# Nanobody mutations at an interface with glutaredoxin

A strand-borne phenylalanine marked the binding site on the target, a glutaredoxin from Nitrospinota, with loops and a helix nearby.

Target sequence: MKSISLIYSSSCPNYKPTRQMLEEIGLAFIEINQDDLHEGCFGKNFSSPTVLVDNDIVIFGGETDSSEGACTTNLPDNEELRNLLSGLT

Starting nanobody: QVKLEESGGGLVQAGRSLRLSCAASEHLRGIFALGWFRQAPGKERESVAVIRLVDDDTSYADSVKGRFTISRDNAKKTLYLQMNSLKPEDTAVYYCAAAKKYRGPFDSWGQGTQVTVSS

Structure prediction before any mutation:
């Protein structure tokens, strides 16, 4: 069974539209709050929001590098997000 | 760091077929897309084929549509490029690449493998 993870930080509240879309589509997902993670833990080095399948495949977001902030840029619009997620239902 | 290694290149006669493989290091995680690129002498590197990992949606350069097929094997973590009906203009160094971010650049590259198509 595929698992969906929503990785986010409370300091980057732009994850909320993503959570809403996941709920609207009816996808079950696990939330990973980065505020609860220590350095080196899985999920800590992703931008907020990031959505993964099986903690492996990036739907959107992705790993940060040292030159970027922790908040996801280039968020898909609602139509594109729905298209990316529709294959998972 | 993802490490990518291409294989399967070589000298082949026009009209024949060749299959390229790209092996990834362990821990190939957090990838949005994989692709094949090529660079012929004196030309810019160009995209050949790209596959999105979320849904296996594929895209191809117009010059290879109908002849080349990108695919992957989830179990082996291997990317393939099947090249049919090869032409001398397909002669290039072929690179495997990965993009870690949605709408981000391809940021991990292999060393390349030479494909030479003779008449």
């Amino acid at each position: 069974m595929k698992s969906i993870s929503l990785i986010y930080s409370s300091s980057c509240p732009n994850y909320k539209p993503t959570r809403q879309m996941l709920e609207e589509i009816g996808l079950a997902f696990i939330e990973i709050n980065q505020d609860d993670l220590h350095e080196g833990c899985f999920g800590k080095n992703f931008s907020s929001p990031t959505v993964l399948v099986d903690n492996d495949i990036v739907i959107f977001g992705g790993e940060t590098d040292s030159s970027e902030g922790a908040c996801t840029t280039n968020l898909p619009d609602n139509e594109e997000l729905r298209n990316l997620l529709s294959g998972l239902t | 760091q993802v490490k990518l290694e291409e294989s399967g290149g070589g000298l082949v006669q026009a009209g024949r077929s060749l299959r390229l493989s790209c092996a990834a290091s362990e821990h190939l995680r957090g990838i949005f897309a994989l692709g094949w690129f090529r660079q012929a002498p004196g030309k810019e590197r160009e995209s050949v084929a790209v596959i999105r990992l979320v849904d296996d949606d594929t895209s191809y350069a117009d010059s290879v549509k109908g002849r080349f097929t990108i695919s992957r094997d989830n179990a082996k973590k291997t990317l393939y490029l099947q090249m049919n009906s090869l032409k001398p203009e397909d002669t290039a160094v072929y690179y495997c690449a990965a993009a870690k971010k949605y709408r981000g650049p391809f940021d991990s590259w292999g060393q390349g493998t030479q494909v030479t198509v003779s008449s």

Structures and outcomes were computed, not measured, with each effect reflecting a model's assessment of the predicted interface. Residues were numbered sequentially along each chain, not by an antibody scheme. All mutations were in the binder, and each trial was compared with the parent, the best design up to that point.

Trial 1. G30T replaced a CDR1 glycine whose backbone hydrogen-bonded to that of target D56. It was predicted to be damaging, and no reliable binding pose emerged. Threonine branches close to the main chain and may have disturbed this pairing.

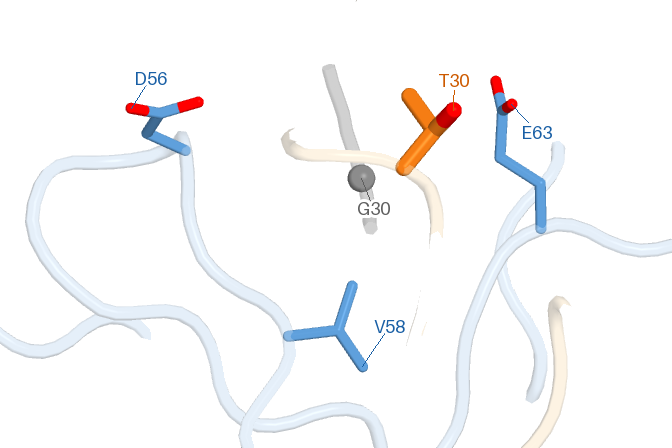
G30T near target D56, V58 and E63, with the old side chain gray, the new one orange and target residues blue. Dashes in these pictures mark polar contacts in a single prediction; the text follows the consensus of the predictions, so the two can differ.

Trial 2. I31S changed the next residue, which paired its backbone with target D56 and V58. The variant was predicted to bind worse and could not be placed with confidence. A branched, nonpolar side chain may support the extended backbone better than serine.

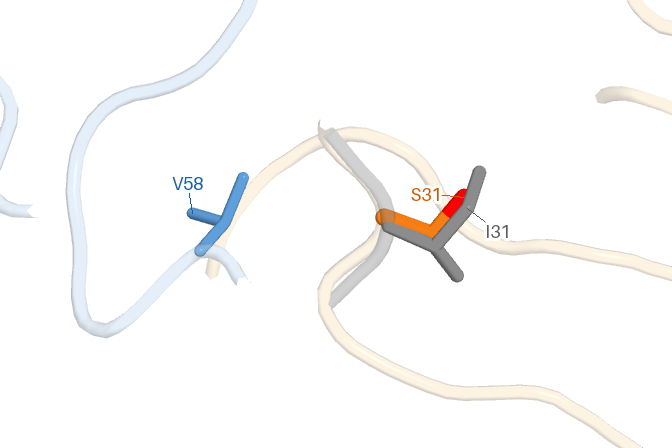
I31S beside target V58.

Trial 3. G30L added a side chain where glycine had offered only its backbone bond to target D56. Predicted affinity was higher, and this became the parent. Leucine kept the bond and packed against target F46, L52, D56 and E63, probably covering nonpolar surface that glycine left bare. Elsewhere, binder F32 reached target L84, while binder Y102 lost a backbone bond to target G61.

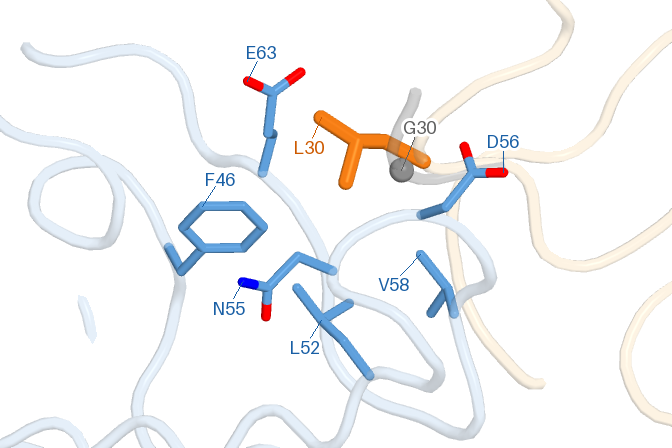
G30L among target F46, L52, D56 and E63.

Trial 4. R103L replaced a CDR3 arginine that lay against target N74 and formed a salt bridge with E80. It was predicted to be tolerated, without gain, and the parent was kept. Leucine still touched N74, but the bridge disappeared, as did the contact of binder F32 with target L84. The bridge therefore seemed dispensable here.

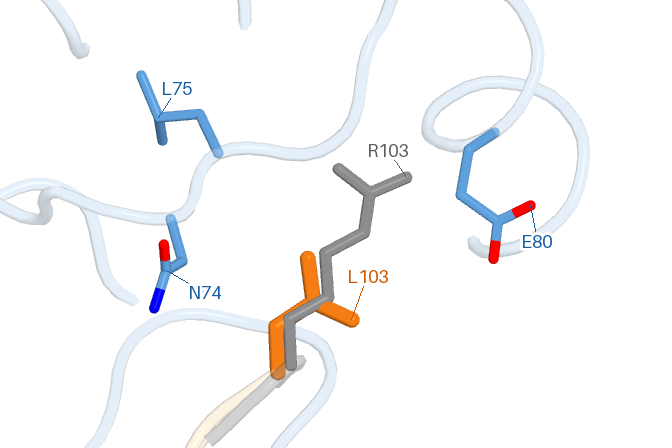
R103L near target N74, L75 and E80.

Trial 5. R103K altered the same arginine beside target N74 and E80. It was predicted to be advantageous and was carried forward. Lysine preserved both the packing and the salt bridge, so the contacts did not explain the gain.

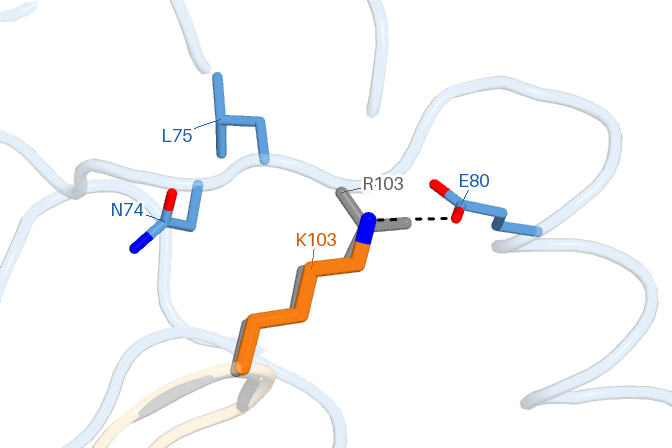
R103K near target N74, L75 and E80.

Trial 6. L30M replaced the leucine resting on target F46, L52, D56 and E63. By the model, this variant was less likely to bind, and it was dropped. Methionine retained those contacts and also reached target F42 and N55. Its flexibility may have cost more than the added reach returned.

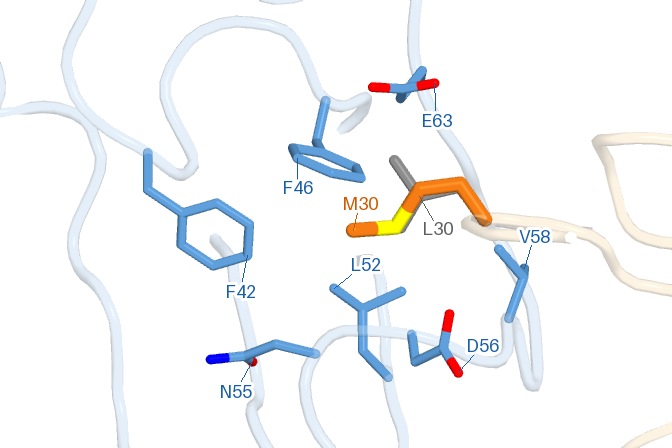
L30M among target F42, F46, L52, N55 and D56.

Trial 7. L28A+F32L+L53H altered CDR1 and CDR2. L28 had grazed target D56, F32 had packed against target V58, I59 and L84, and L53 had brushed target I57. The combination was predicted to be severely damaging and gave no dependable pose. Loss of the well-packed ring was a plausible cause, but no mutation was isolated.

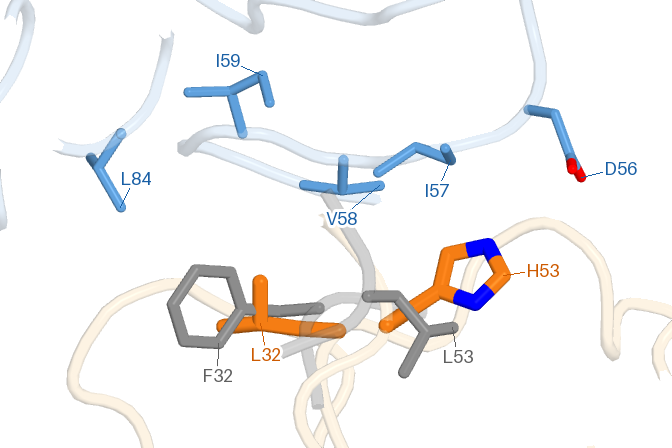
F32L and L53H near target I57, V58, I59 and L84.

Trial 8. L30F+Y102F changed the leucine beside target F46 and L52, and a CDR3 tyrosine that touched target F60, N74, P76 and L84 and hydrogen-bonded to E80. Predicted affinity was much higher, and the pair entered the parent. F30 kept the leucine's contacts and added target F42. F102 packed against target F60, P76, E80 and L84, without the hydrogen bond or the N74 contact. Rigid, nonpolar rings probably suited these largely hydrophobic patches, although their contributions could not be separated.

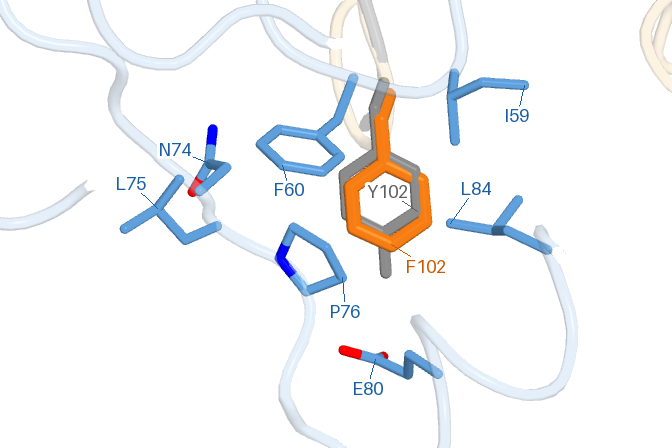
Y102F among target F60, P76, E80 and L84.

Trial 9. K100Y+F102W+K103G altered CDR3. K100 had skimmed target V58 and G61, F102 had occupied the patch around target F60, and K103 had contacted target N74 and E80. The set was computed to be strongly unfavorable and was discarded. Tryptophan added target N74 and L75, but Y100 made only glancing contacts, and G103 lost the salt bridge and most of the packing. Binder F32 and V54 lost target V58 and L88, respectively, while binder R29 gained a salt bridge to target D56. The losses apparently outweighed the gains, with no single mutation clearly responsible.

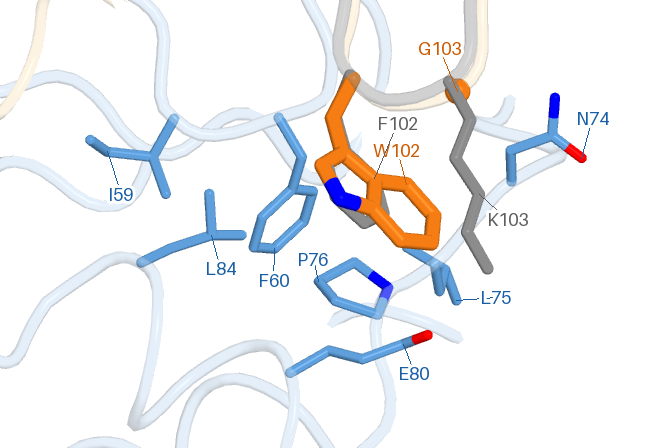
F102W and K103G near target F60, N74, L75, P76 and E80.

Trial 10. R29N+R52L removed two arginines. R29 in CDR1 had hydrogen-bonded to the backbone of target N55, while R52 in CDR2 had bonded to the backbone and side chain of target N83 and leaned on L84. The variant was predicted to bind far worse. N29 only grazed target D56, and L52 of the binder made no lasting contact. Long hydrogen-bond donors probably mattered at one or both positions.

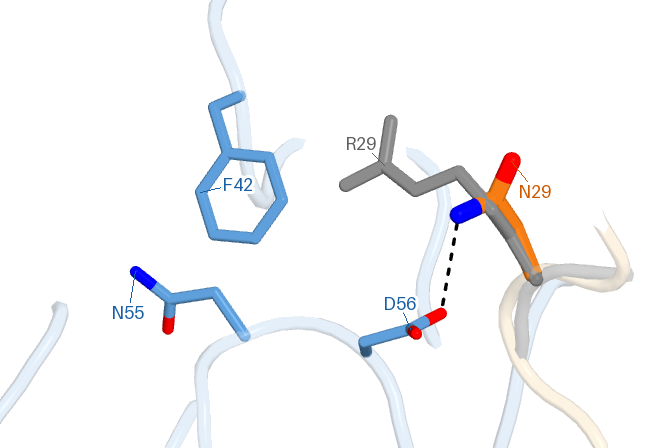
R29N near target F42, N55 and D56.

Trial 11. I31V+K101S+F102W changed an isoleucine backbone-paired with target V58, a CDR3 lysine bonded to the backbone of target E63, and the ring on target F60, P76, E80 and L84. The combination was computed to be favorable and became the parent. V31 kept the pairing, S101 bonded to the backbone of target G61, and W102 extended to target N74 and L75, although binder V54 lost target L88. The larger ring may have helped, but it was also present in trial 9, and credit belonged to the set.

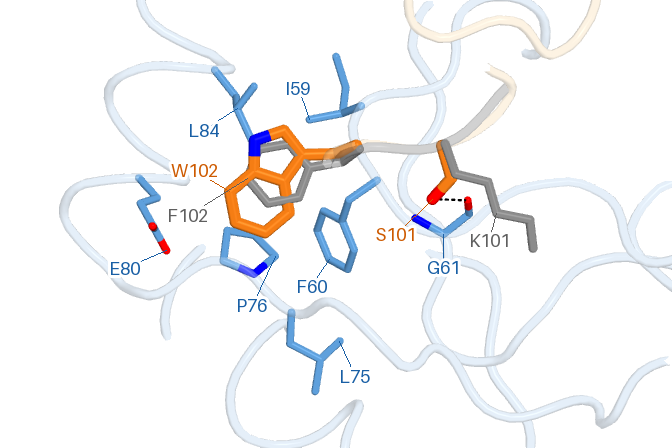
F102W and K101S near target F60, G61, L75, P76 and L84.

Trial 12. K100Y, on its own, replaced a lysine in marginal contact with target V58, G61 and G62. Predicted affinity was lower. Tyrosine touched the same residues just as lightly, and binder L53 lost its packing on target I57. The ring apparently found no pocket, and it may also have contributed to the decline in trial 9.

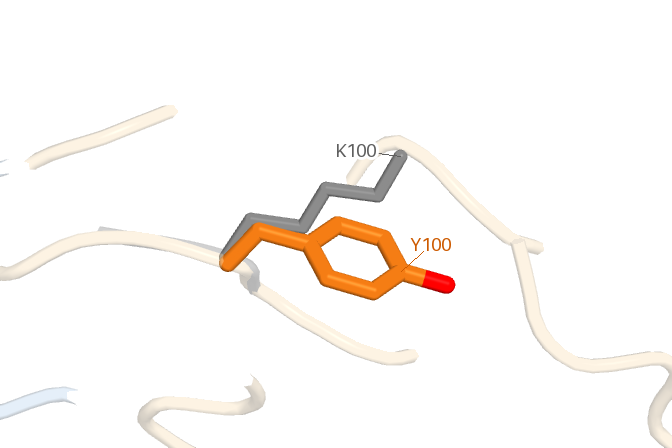
K100Y, with no target residue close enough to be drawn.

Trial 13. F32V shortened the residue spanning target V58, I59 and L84. The variant was much less likely to bind, by the model. Valine reached only V58, and the hydrogen bonds from binder R52 to target N83 and from binder S101 to target G61 disappeared. The ring probably both filled this surface and steadied the neighboring loops.

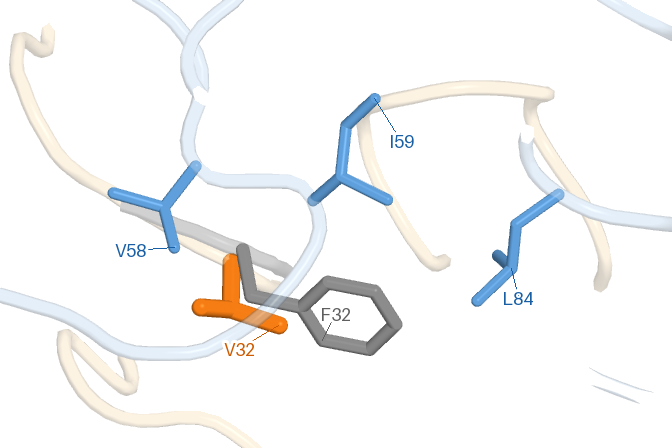
F32V near target V58, I59 and L84.

Trial 14. L53A trimmed the CDR2 leucine lying against target I57. It was predicted to be damaging. Alanine scarcely reached I57, and binder F32 lost target V58. Binder V54 gained contact with I57 but apparently could not replace the leucine's nonpolar cover.

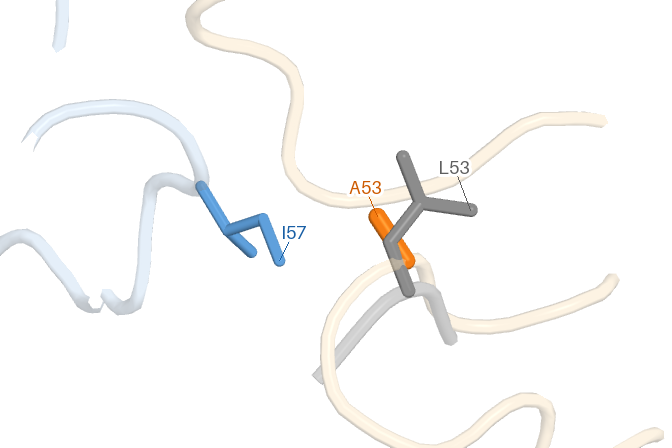
L53A beside target I57.

Trial 15. F32Y+D57E added a hydroxyl to the ring on target V58, I59 and L84 and lengthened a CDR2 aspartate with no persistent target contact. Predicted affinity was essentially unchanged, so the parent stayed. Y32 kept the same partners and binder E57 found none, suggesting that either ring could serve at position 32.

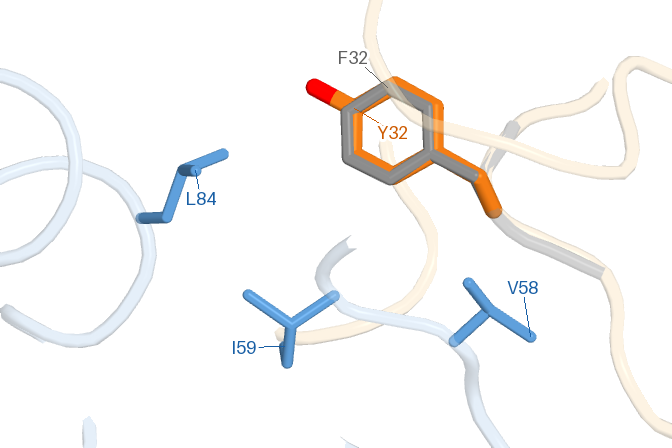
F32Y with target V58, I59 and L84.

Trial 16. F32Y+K103G changed that ring again, along with the lysine that packed on target N74, bonded to it through its backbone and bridged to target E80. The variant was predicted to bind worse. G103 kept only the backbone bond, Y32 lost target V58, and binder R52 lost its bonds to target N83. Given trial 15, the glycine was the likelier cause, although it was never tested alone.

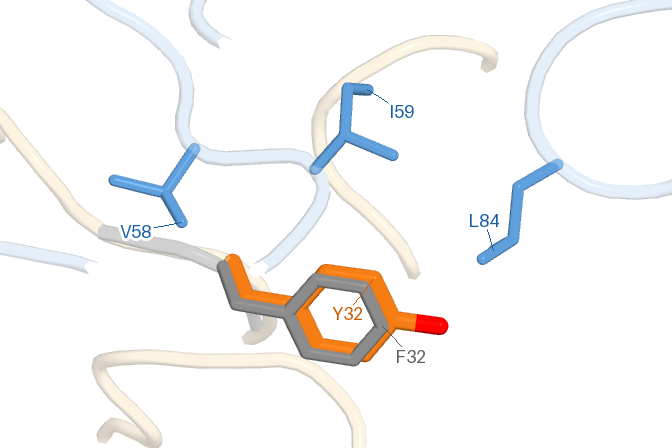
F32Y beside target V58, I59 and L84.

The best design came from trial 11 and carried G30F+I31V+K101S+Y102W+R103K relative to the start. It was predicted to bind far better than the starting nanobody, with a confidently modelled interface.

Final sequence: QVKLEESGGGLVQAGRSLRLSCAASEHLRFVFALGWFRQAPGKERESVAVIRLVDDDTSYADSVKGRFTISRDNAKKTLYLQMNSLKPEDTAVYYCAAAKSWKGPFDSWGQGTQVTVSS

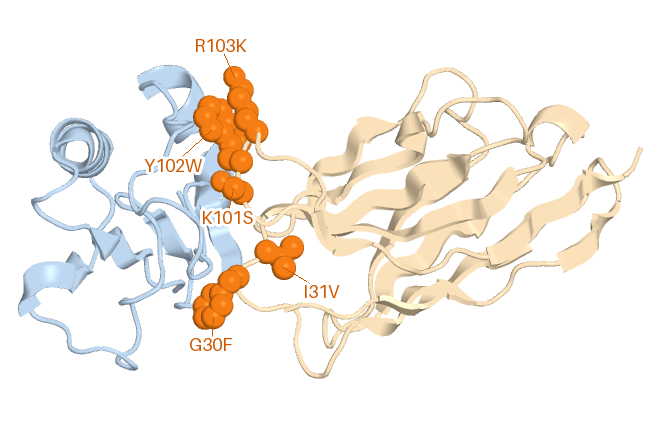
The final complex, with the target pale blue, the binder pale orange and side chains that differ from the start as orange spheres.

Overall, the predictions favored a CDR1 backbone paired with target D56 and V58, supported by large nonpolar side chains. They favored phenylalanine at binder position 30 against target F42, F46 and L52, valine or isoleucine at 31, and an aromatic ring at 32 across target V58, I59 and L84. Leucine at 53 covered target I57, and phenylalanine or tryptophan at 102 suited the patch around target F60, P76 and L84. Polar contacts in the best design came from binder R29 (target N55 and D56), R52 (target N83), S101 (target G61) and K103 (target N74 and E80). The predictions disfavored threonine or methionine at 30, serine at 31, smaller side chains at 32 or 53, tyrosine at 100, combinations containing glycine at 103, and joint replacement of R29 and R52.